User: What surface does this minibinder cover on its target, a HicB-like antitoxin domain-containing protein?

Target sequence: MLIYPAIFTHDDETSSIGVRFPDVPEAITFGNDLEHAYEMAVEVLGFALEDYTDYPKASSVSDLKEQYRDSDIALIGIDMIAYMKKYHSKKVRKNVTIPEWLNDAAEDKNLNFSQVLTEALELKLQA

Starting binder: SFFPDARNMTIQEMIETVLKAQRYVKEKRREGVDKEPEVQEAFRRAREILSEIKRLTKSQETKEAVDEALKFIN

Structure prediction before any mutation:
Amino acid sequence: MLIYPAIFTHDDETSSIGVRFPDVPEAITFGNDLEHAYEMAVEVLGFALEDYTDYPKASSVSDLKEQYRDSDIALIGIDMIAYMKKYHSKKVRKNVTIPEWLNDAAEDKNLNFSQVLTEALELKLQA
Amino acid sequence: SFFPDARNMTIQEMIETVLKAQRYVKEKRREGVDKEPEVQEAFRRAREILSEIKRLTKSQETKEAVDEALKFIN
Repeated sequence: MLIYPAIFTHDDETSSIGVRFPDVPEAITFGNDLEHAYEMAVEVLGFALEDYTDYPKASSVSDLKEQYRDSDIALIGIDMIAYMKKYHSKKVRKNVTIPEWLNDAAEDKNLNFSQVLTEALELKLQA
Repeated sequence: SFFPDARNMTIQEMIETVLKAQRYVKEKRREGVDKEPEVQEAFRRAREILSEIKRLTKSQETKEAVDEALKFIN
């Protein structure tokens, strides 16, 4: 799970809450109340981060509170594996080569190669 | 997909539609078909909706947030 501070700024004219991430400048959204703004914050954070090769370091909440005194600051957590499952579930073909003994043993157990590969990749990406 | 005129949308509809359009366009860019008219219309709609939010607000912070968002929609 990745965690980034978000800045929540109320706008009385539109009855909305702006959401910005100092560490992820592309992650900008709004909500019509606090609950909606939180939901949109998680969504836009995932949308912005999906293109990152290396995730940025999170800023200090203490430093941001000094800089943004008139705004609310909250920590937003995102599970990028869960995000990718929700929005990038298209299947891709890959050609792989495995040792013959392993192929034969897996076939004897009727294993689903795609499922096993997917589960192994998901575990490696979390570790 | 159908994108209503921003002037007839609620704030919640505007916010959710912008993100949906951004996802749609990014997907089409990955597929190499982002120059298609439907994809370009989705870009235009997202920018139009963001501009409407900027027009409705008096908050300088909100205007700046919209300007930053517009930089990342091209």

Expert: It covers a stretch of target strands and the neighboring helices, where exposed hydrophobic side chains lie between acidic patches. All structures here are modelled, so every effect on binding is a prediction, not a measurement.

User: What does Q22L/R23F do in the binder's first helix?

Expert: Both original residues rest against target Phe47. Binder Arg23 also forms a salt bridge with target Glu43 and hydrogen bonds with target Tyr83 and Tyr87. Predicted affinity falls sharply from the start, and no reliable bound arrangement emerges. The likely cost is arginine's polar network, which phenylalanine cannot supply, though Q22L may contribute.

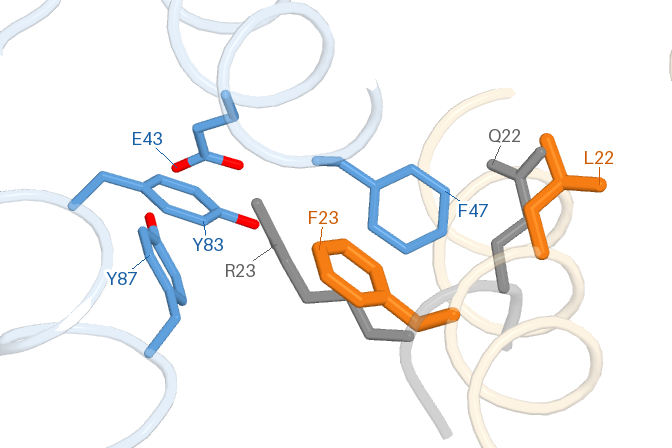
R23F and Q22L beside target Glu43, Phe47, Tyr83 and Tyr87, with old side chains gray, new ones orange and target residues blue. Each close-up shows one of several predicted models, with close polar atoms joined by dashes; the text goes by what most predictions agree on, which may be fewer bonds.

User: What about I15E/R30P/V66G?

Expert: Binder Ile15 lies against target Phe30, Gly31, His36 and Met40, and binder Val66 shares that Phe30. Binder Arg30 pairs with target Glu50 and Asp51. This is a far poorer predicted binder than the start and cannot be placed with confidence. Burying an acid, removing salt bridges and loosening two helices could each be responsible.

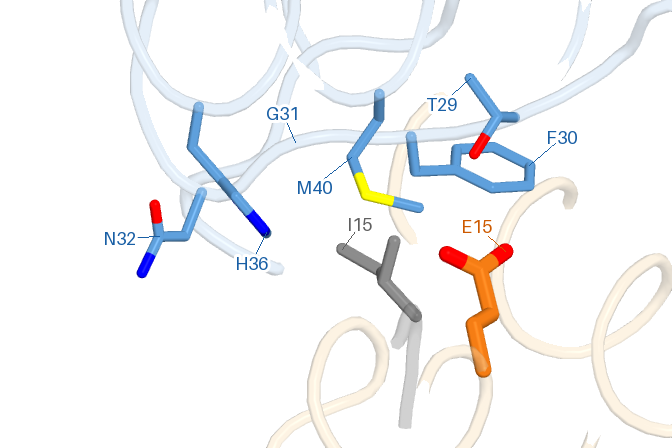
I15E laid onto the earlier pose, near target Phe30, Gly31, His36 and Met40.

User: How does Q12S/V18I/E61P fare?

Expert: Binder Gln12 touches target Asn32 and His36, while Val18 has no steady partner. Glu61, in the binder's third helix, hydrogen bonds to target Thr9. Together the changes are predicted to improve binding, making this the running best. Ser12 keeps a hydrogen bond to Asn32, Pro61 rests on Thr9 and Ile18 reaches target Phe30. Binder Glu64 also gains a salt bridge to target Arg20. The added hydrophobic packing may help, but no change is tested alone.

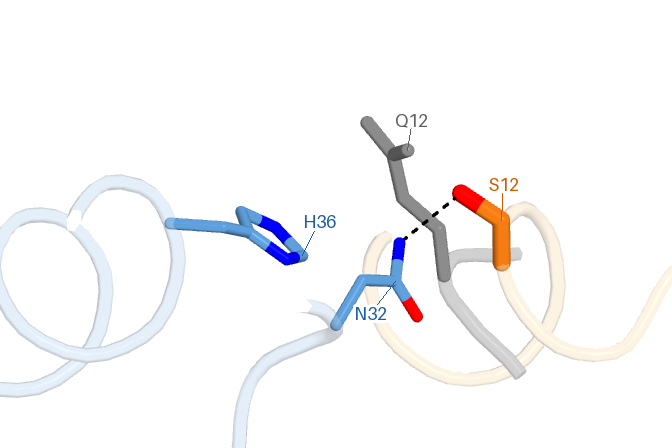
Q12S beside target Asn32 and His36.

User: With those carried forward, what does L19F/I53E/S59L do?

Expert: Binder Leu19 nestles among target Met40, Glu43, Val44 and Phe47. Ile53, in the binder's second helix, makes no steady contact, and its loop residue Ser59 touches target Asp11. The design is far inferior by the score, with no dependable model of the complex. Phenylalanine may crowd the target helix, and Glu53 may disturb the binder's own packing.

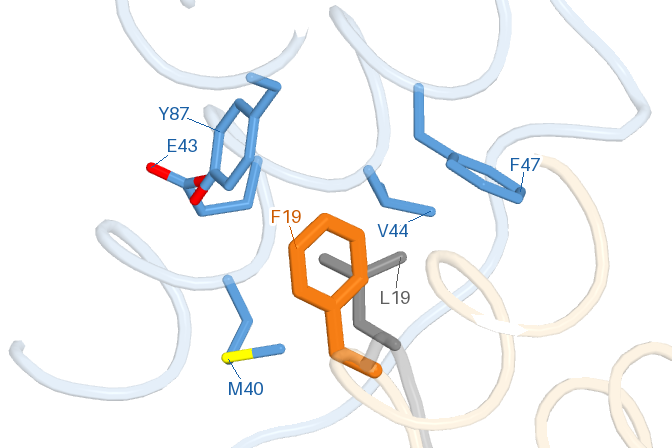
L19F among target Met40, Glu43, Val44 and Phe47.

User: And L19P/K26R?

Expert: Along the helix from Leu19, binder Lys26 lies on target Phe47 and pairs with target Glu50 and Asp51. Predicted affinity is about unchanged, so the running best stays. Pro19 retains only target Met40. Arg26 keeps Phe47 but trades the salt bridges for a hydrogen bond to the backbone of target Glu26. Gains elsewhere, such as binder Phe72 on target Pro25, may compensate, though the contacts don't really explain how this helix tolerates proline.

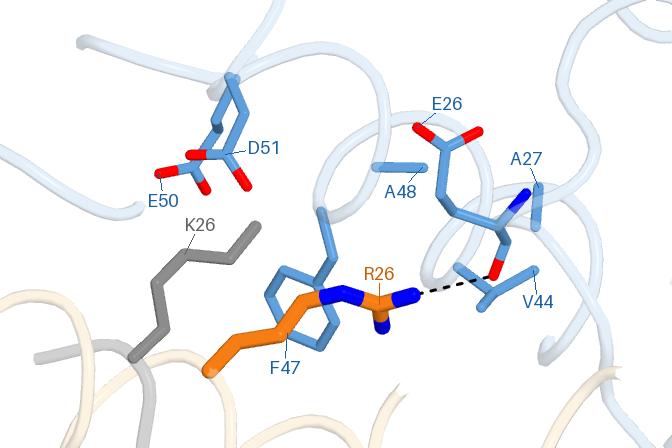
K26R with target Glu26, Phe47, Glu50 and Asp51.

User: What happens with Q22I/L56Y/E64Y?

Expert: Binder Gln22 leans on target Phe47, Leu56 grazes target Thr14, and Glu64 pairs with target Arg20. The combination is expected to hurt badly, and the binder's position becomes uncertain. Branched isoleucine may fit poorly beside Phe47, or the tyrosines may be too bulky.

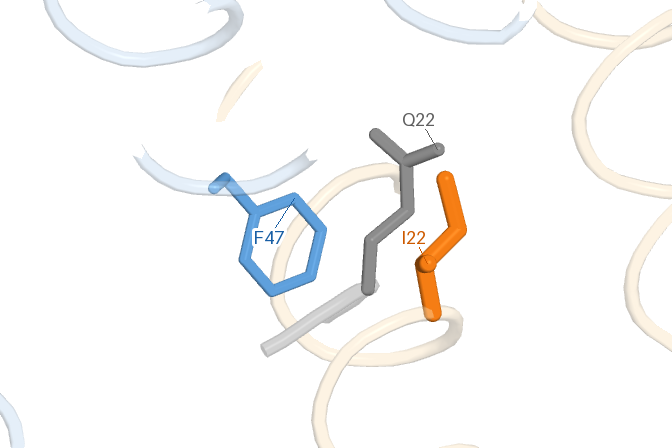
Q22I next to target Phe47.

User: How about S12G/K26E/P61L?

Expert: Binder Ser12 bonds to target Asn32, Pro61 touches target Thr9, and Lys26 pairs with target Glu50 and Asp51. Predicted affinity falls steeply, leaving no trustworthy pose. Charge repulsion is a plausible cause, since the new glutamate would face those acids, but the other changes may share the blame.

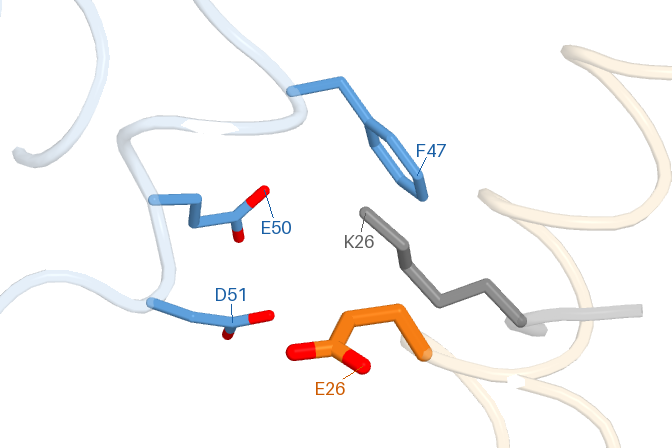
K26E near target Phe47, Glu50 and Asp51.

User: What does E31Y/A65F give?

Expert: Binder Glu31 only brushes target Lys90, and Ala65 in the third helix sits on target Phe30. The result is a poorer predicted binder than the running best. Tyr31 stays peripheral, while Phe65 spreads over the target strands, touching Gly18, Val19, Arg20, Ile28 and Phe30. Binder Glu64 and Pro61 lose their partners, so the ring may wedge their helix away. More contact at one position need not mean a better fit overall.

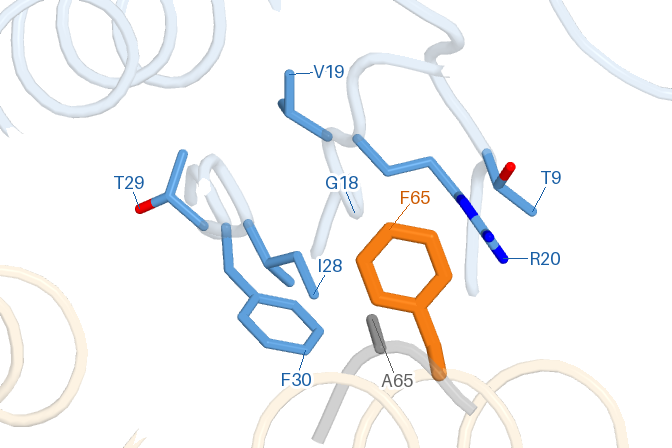
A65F near target Arg20, Ile28 and Phe30, with the old binder laid onto the new pose.

User: And I15K/R30N?

Expert: In the running best, binder Ile15 covers target Phe30 and Gly31, and Arg30 pairs with target Glu50 and Asp51. These changes are predicted to impair binding. The binder shifts, with its Lys15 hydrogen bonding to target His36 and its Asn30 finding no lasting partner. Lost salt bridges and a long, charged side chain on a largely hydrophobic patch are both likely costs.

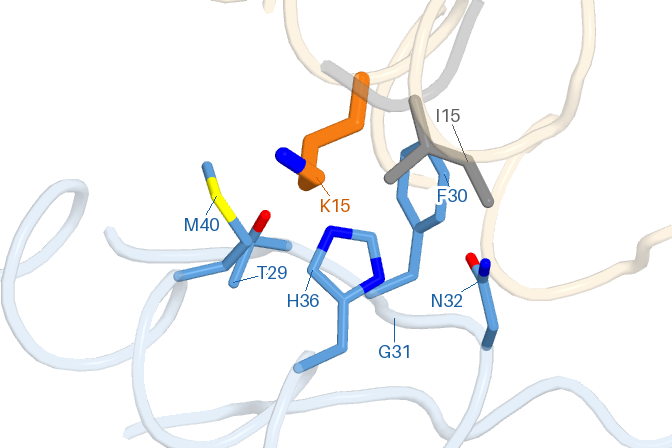
I15K beside target Phe30, His36 and Met40.

User: What about R23Q/R30Y?

Expert: Binder Arg23 engages target Glu43, Phe47, Tyr83 and Tyr87, while Arg30 holds the nearby acidic pair. By the score this design is far inferior, and it has no convincing bound arrangement. Removing two positive charges probably weakens attraction to the acidic target helix.

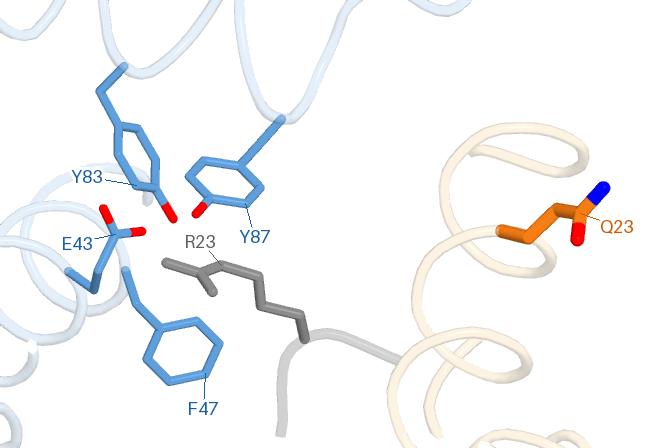
R23Q laid onto the earlier pose, near target Glu43, Phe47, Tyr83 and Tyr87.

User: How does I15W/S59N/T62K compare?

Expert: Binder Ile15 sits against target Phe30 and Gly31. Binder Ser59 and Thr62 both touch target Asp11, the threonine through a hydrogen bond. Predicted affinity falls far below the running best, and the model cannot settle on a placement. Tryptophan may be too large for its site, and lysine, despite its complementary charge, may be too long to replace threonine.

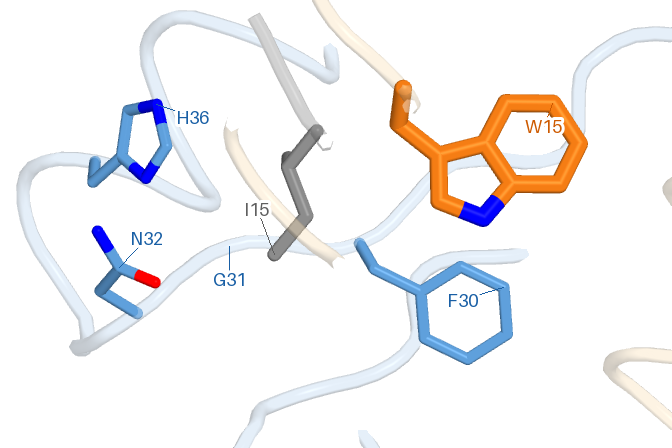
I15W with target Phe30, Gly31, Asn32 and His36.

User: What comes of E16L/R23Q/R30K?

Expert: Binder Glu16 rests on target His36, and the two arginines hold target Glu43, Glu50 and Asp51. This is a much poorer predicted binder. Leu16 still touches His36 and Lys30 preserves the salt bridges, but Gln23 keeps only target Phe47, losing Glu43 and the tyrosines. That points to Arg23 as the main loss, although the design does not isolate it.

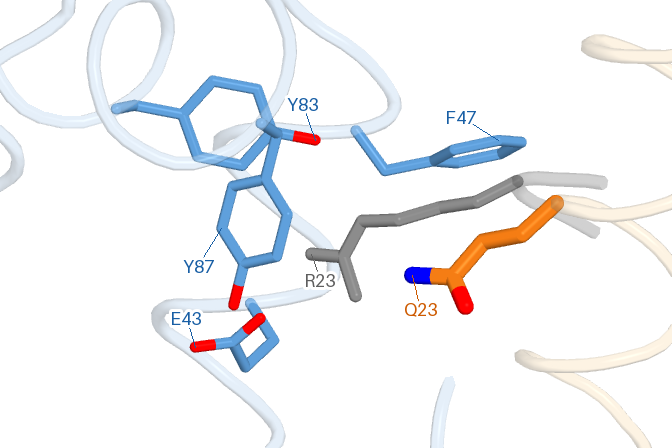
R23Q beside target Glu43, Phe47, Tyr83 and Tyr87.

User: And I53M/E64Q/F72D?

Expert: Binder Ile53 has no regular partner, Glu64 pairs with target Arg20, and Phe72 touches target Phe47. Predicted affinity holds roughly level, and the changes are not kept. Met53 reaches target Phe30, while Gln64 and Asp72 merely skim the target. Either the lost contacts matter little or the methionine's packing offsets them.

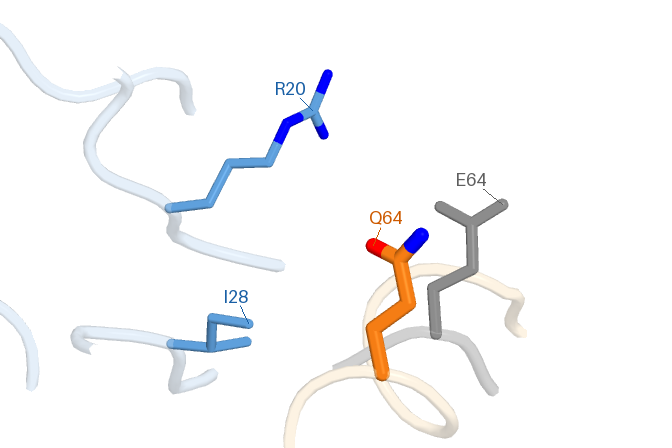
E64Q near target Arg20 and Ile28.

User: What does I15A/E31Q do?

Expert: Binder Ile15 lies on target Phe30 and Gly31, and Glu31 just reaches target Lys90. Predicted affinity rises sharply, and this becomes the running best. Ala15 fits against target Phe30 and Met40, while Gln31 has no steady contact. Binder Ile11 now settles onto target Ser16, Phe30 and Asn32, although binder Ser12, Ser59 and Pro61 lose contacts. The smaller side chain probably lets the first helix seat more closely, but a contribution from E31Q cannot be excluded.

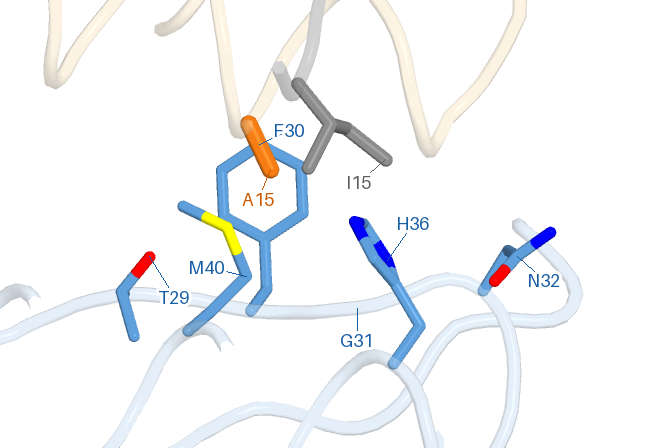
I15A beside target Phe30, Gly31 and Met40.

User: On that background, what about A15M/E16A?

Expert: Binder Ala15 touches target Phe30 and Met40, while Glu16 hydrogen bonds to target His36 and also meets Met40. The pair is predicted to impair binding severely. Met15 contacts target Thr14 and Phe30, Ala16 has no steady partner, and binder Ile11 loses its packing. Bulk at position 15 may push the helix off again, with the missing hydrogen bond adding to the cost.

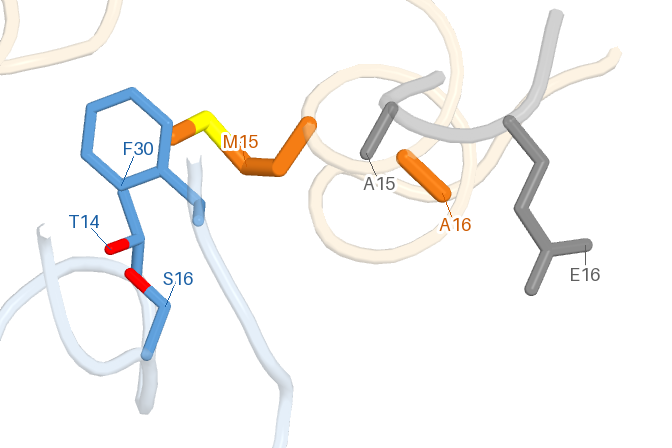
A15M and E16A near target Thr14, Ser16 and Phe30, with the old binder laid onto the new pose.

User: How does E16L/K26F/T62K fare?

Expert: Binder Glu16 bonds to target His36, Lys26 pairs with target Glu50 and Asp51, and Thr62 bonds to target Asp11. These changes are expected to hurt greatly, and no reliable complex emerges. Disturbing polar contacts at such separate sites may be too much at once, though their individual shares are unknown.

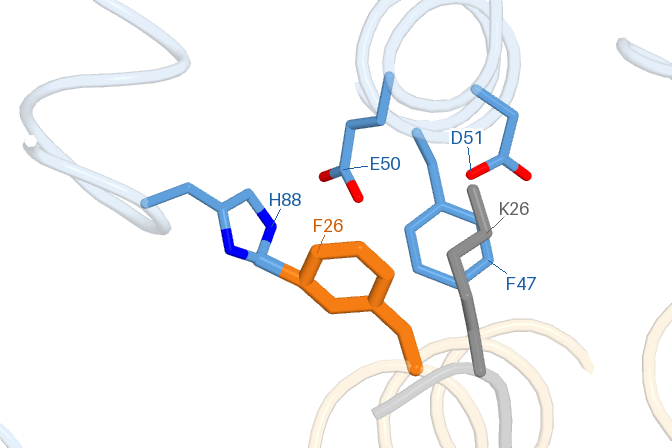
K26F with target Phe47, Glu50, Asp51 and His88.

User: Which design is best overall?

Expert: The one carrying Q12S/I15A/V18I/E31Q/E61P. It is a far better predicted binder than the start, with a confidently modelled interface.

Its sequence: SFFPDARNMTISEMAETILKAQRYVKEKRRQGVDKEPEVQEAFRRAREILSEIKRLTKSQPTKEAVDEALKFIN

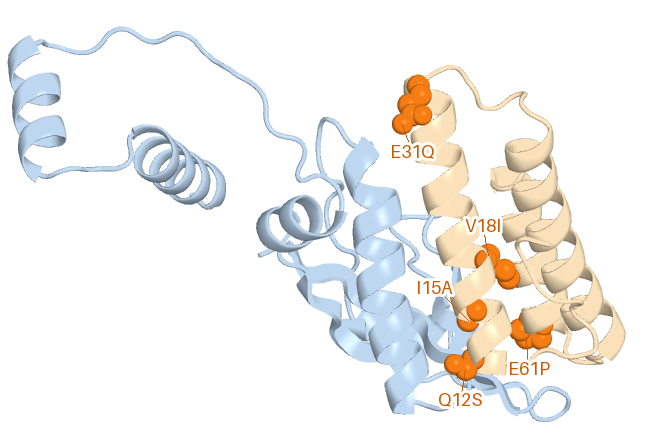
The whole final complex, with the target pale blue, the binder pale orange and side chains that differ from the start as orange spheres.

User: What does this target want from a binder?

Expert: The predictions favor a first helix that is hydrophobic where it meets target Phe30 and basic along the target's acidic helix. Binder Ile11, Met14 and Ile18 gather around Phe30, with a small alanine at position 15. Binder Glu16 bonds to target His36, and Leu19 and Gln22 cover target Phe47. Binder position 23 appears to need arginine for target Glu43, Tyr83 and Tyr87, while positive side chains at 26 and 30 suit the region around target Glu50 and Asp51. On the strand side, binder Thr57 and Thr62 offer short hydrogen bond donors to target Asp11.

The predictions disfavor designs with bulky or charged residues at binder position 15, neutral or acidic ones at 23, 26 or 30, phenylalanine at 19 or 65, or lysine at 62. Because every change comes with others, each of these preferences is an inference.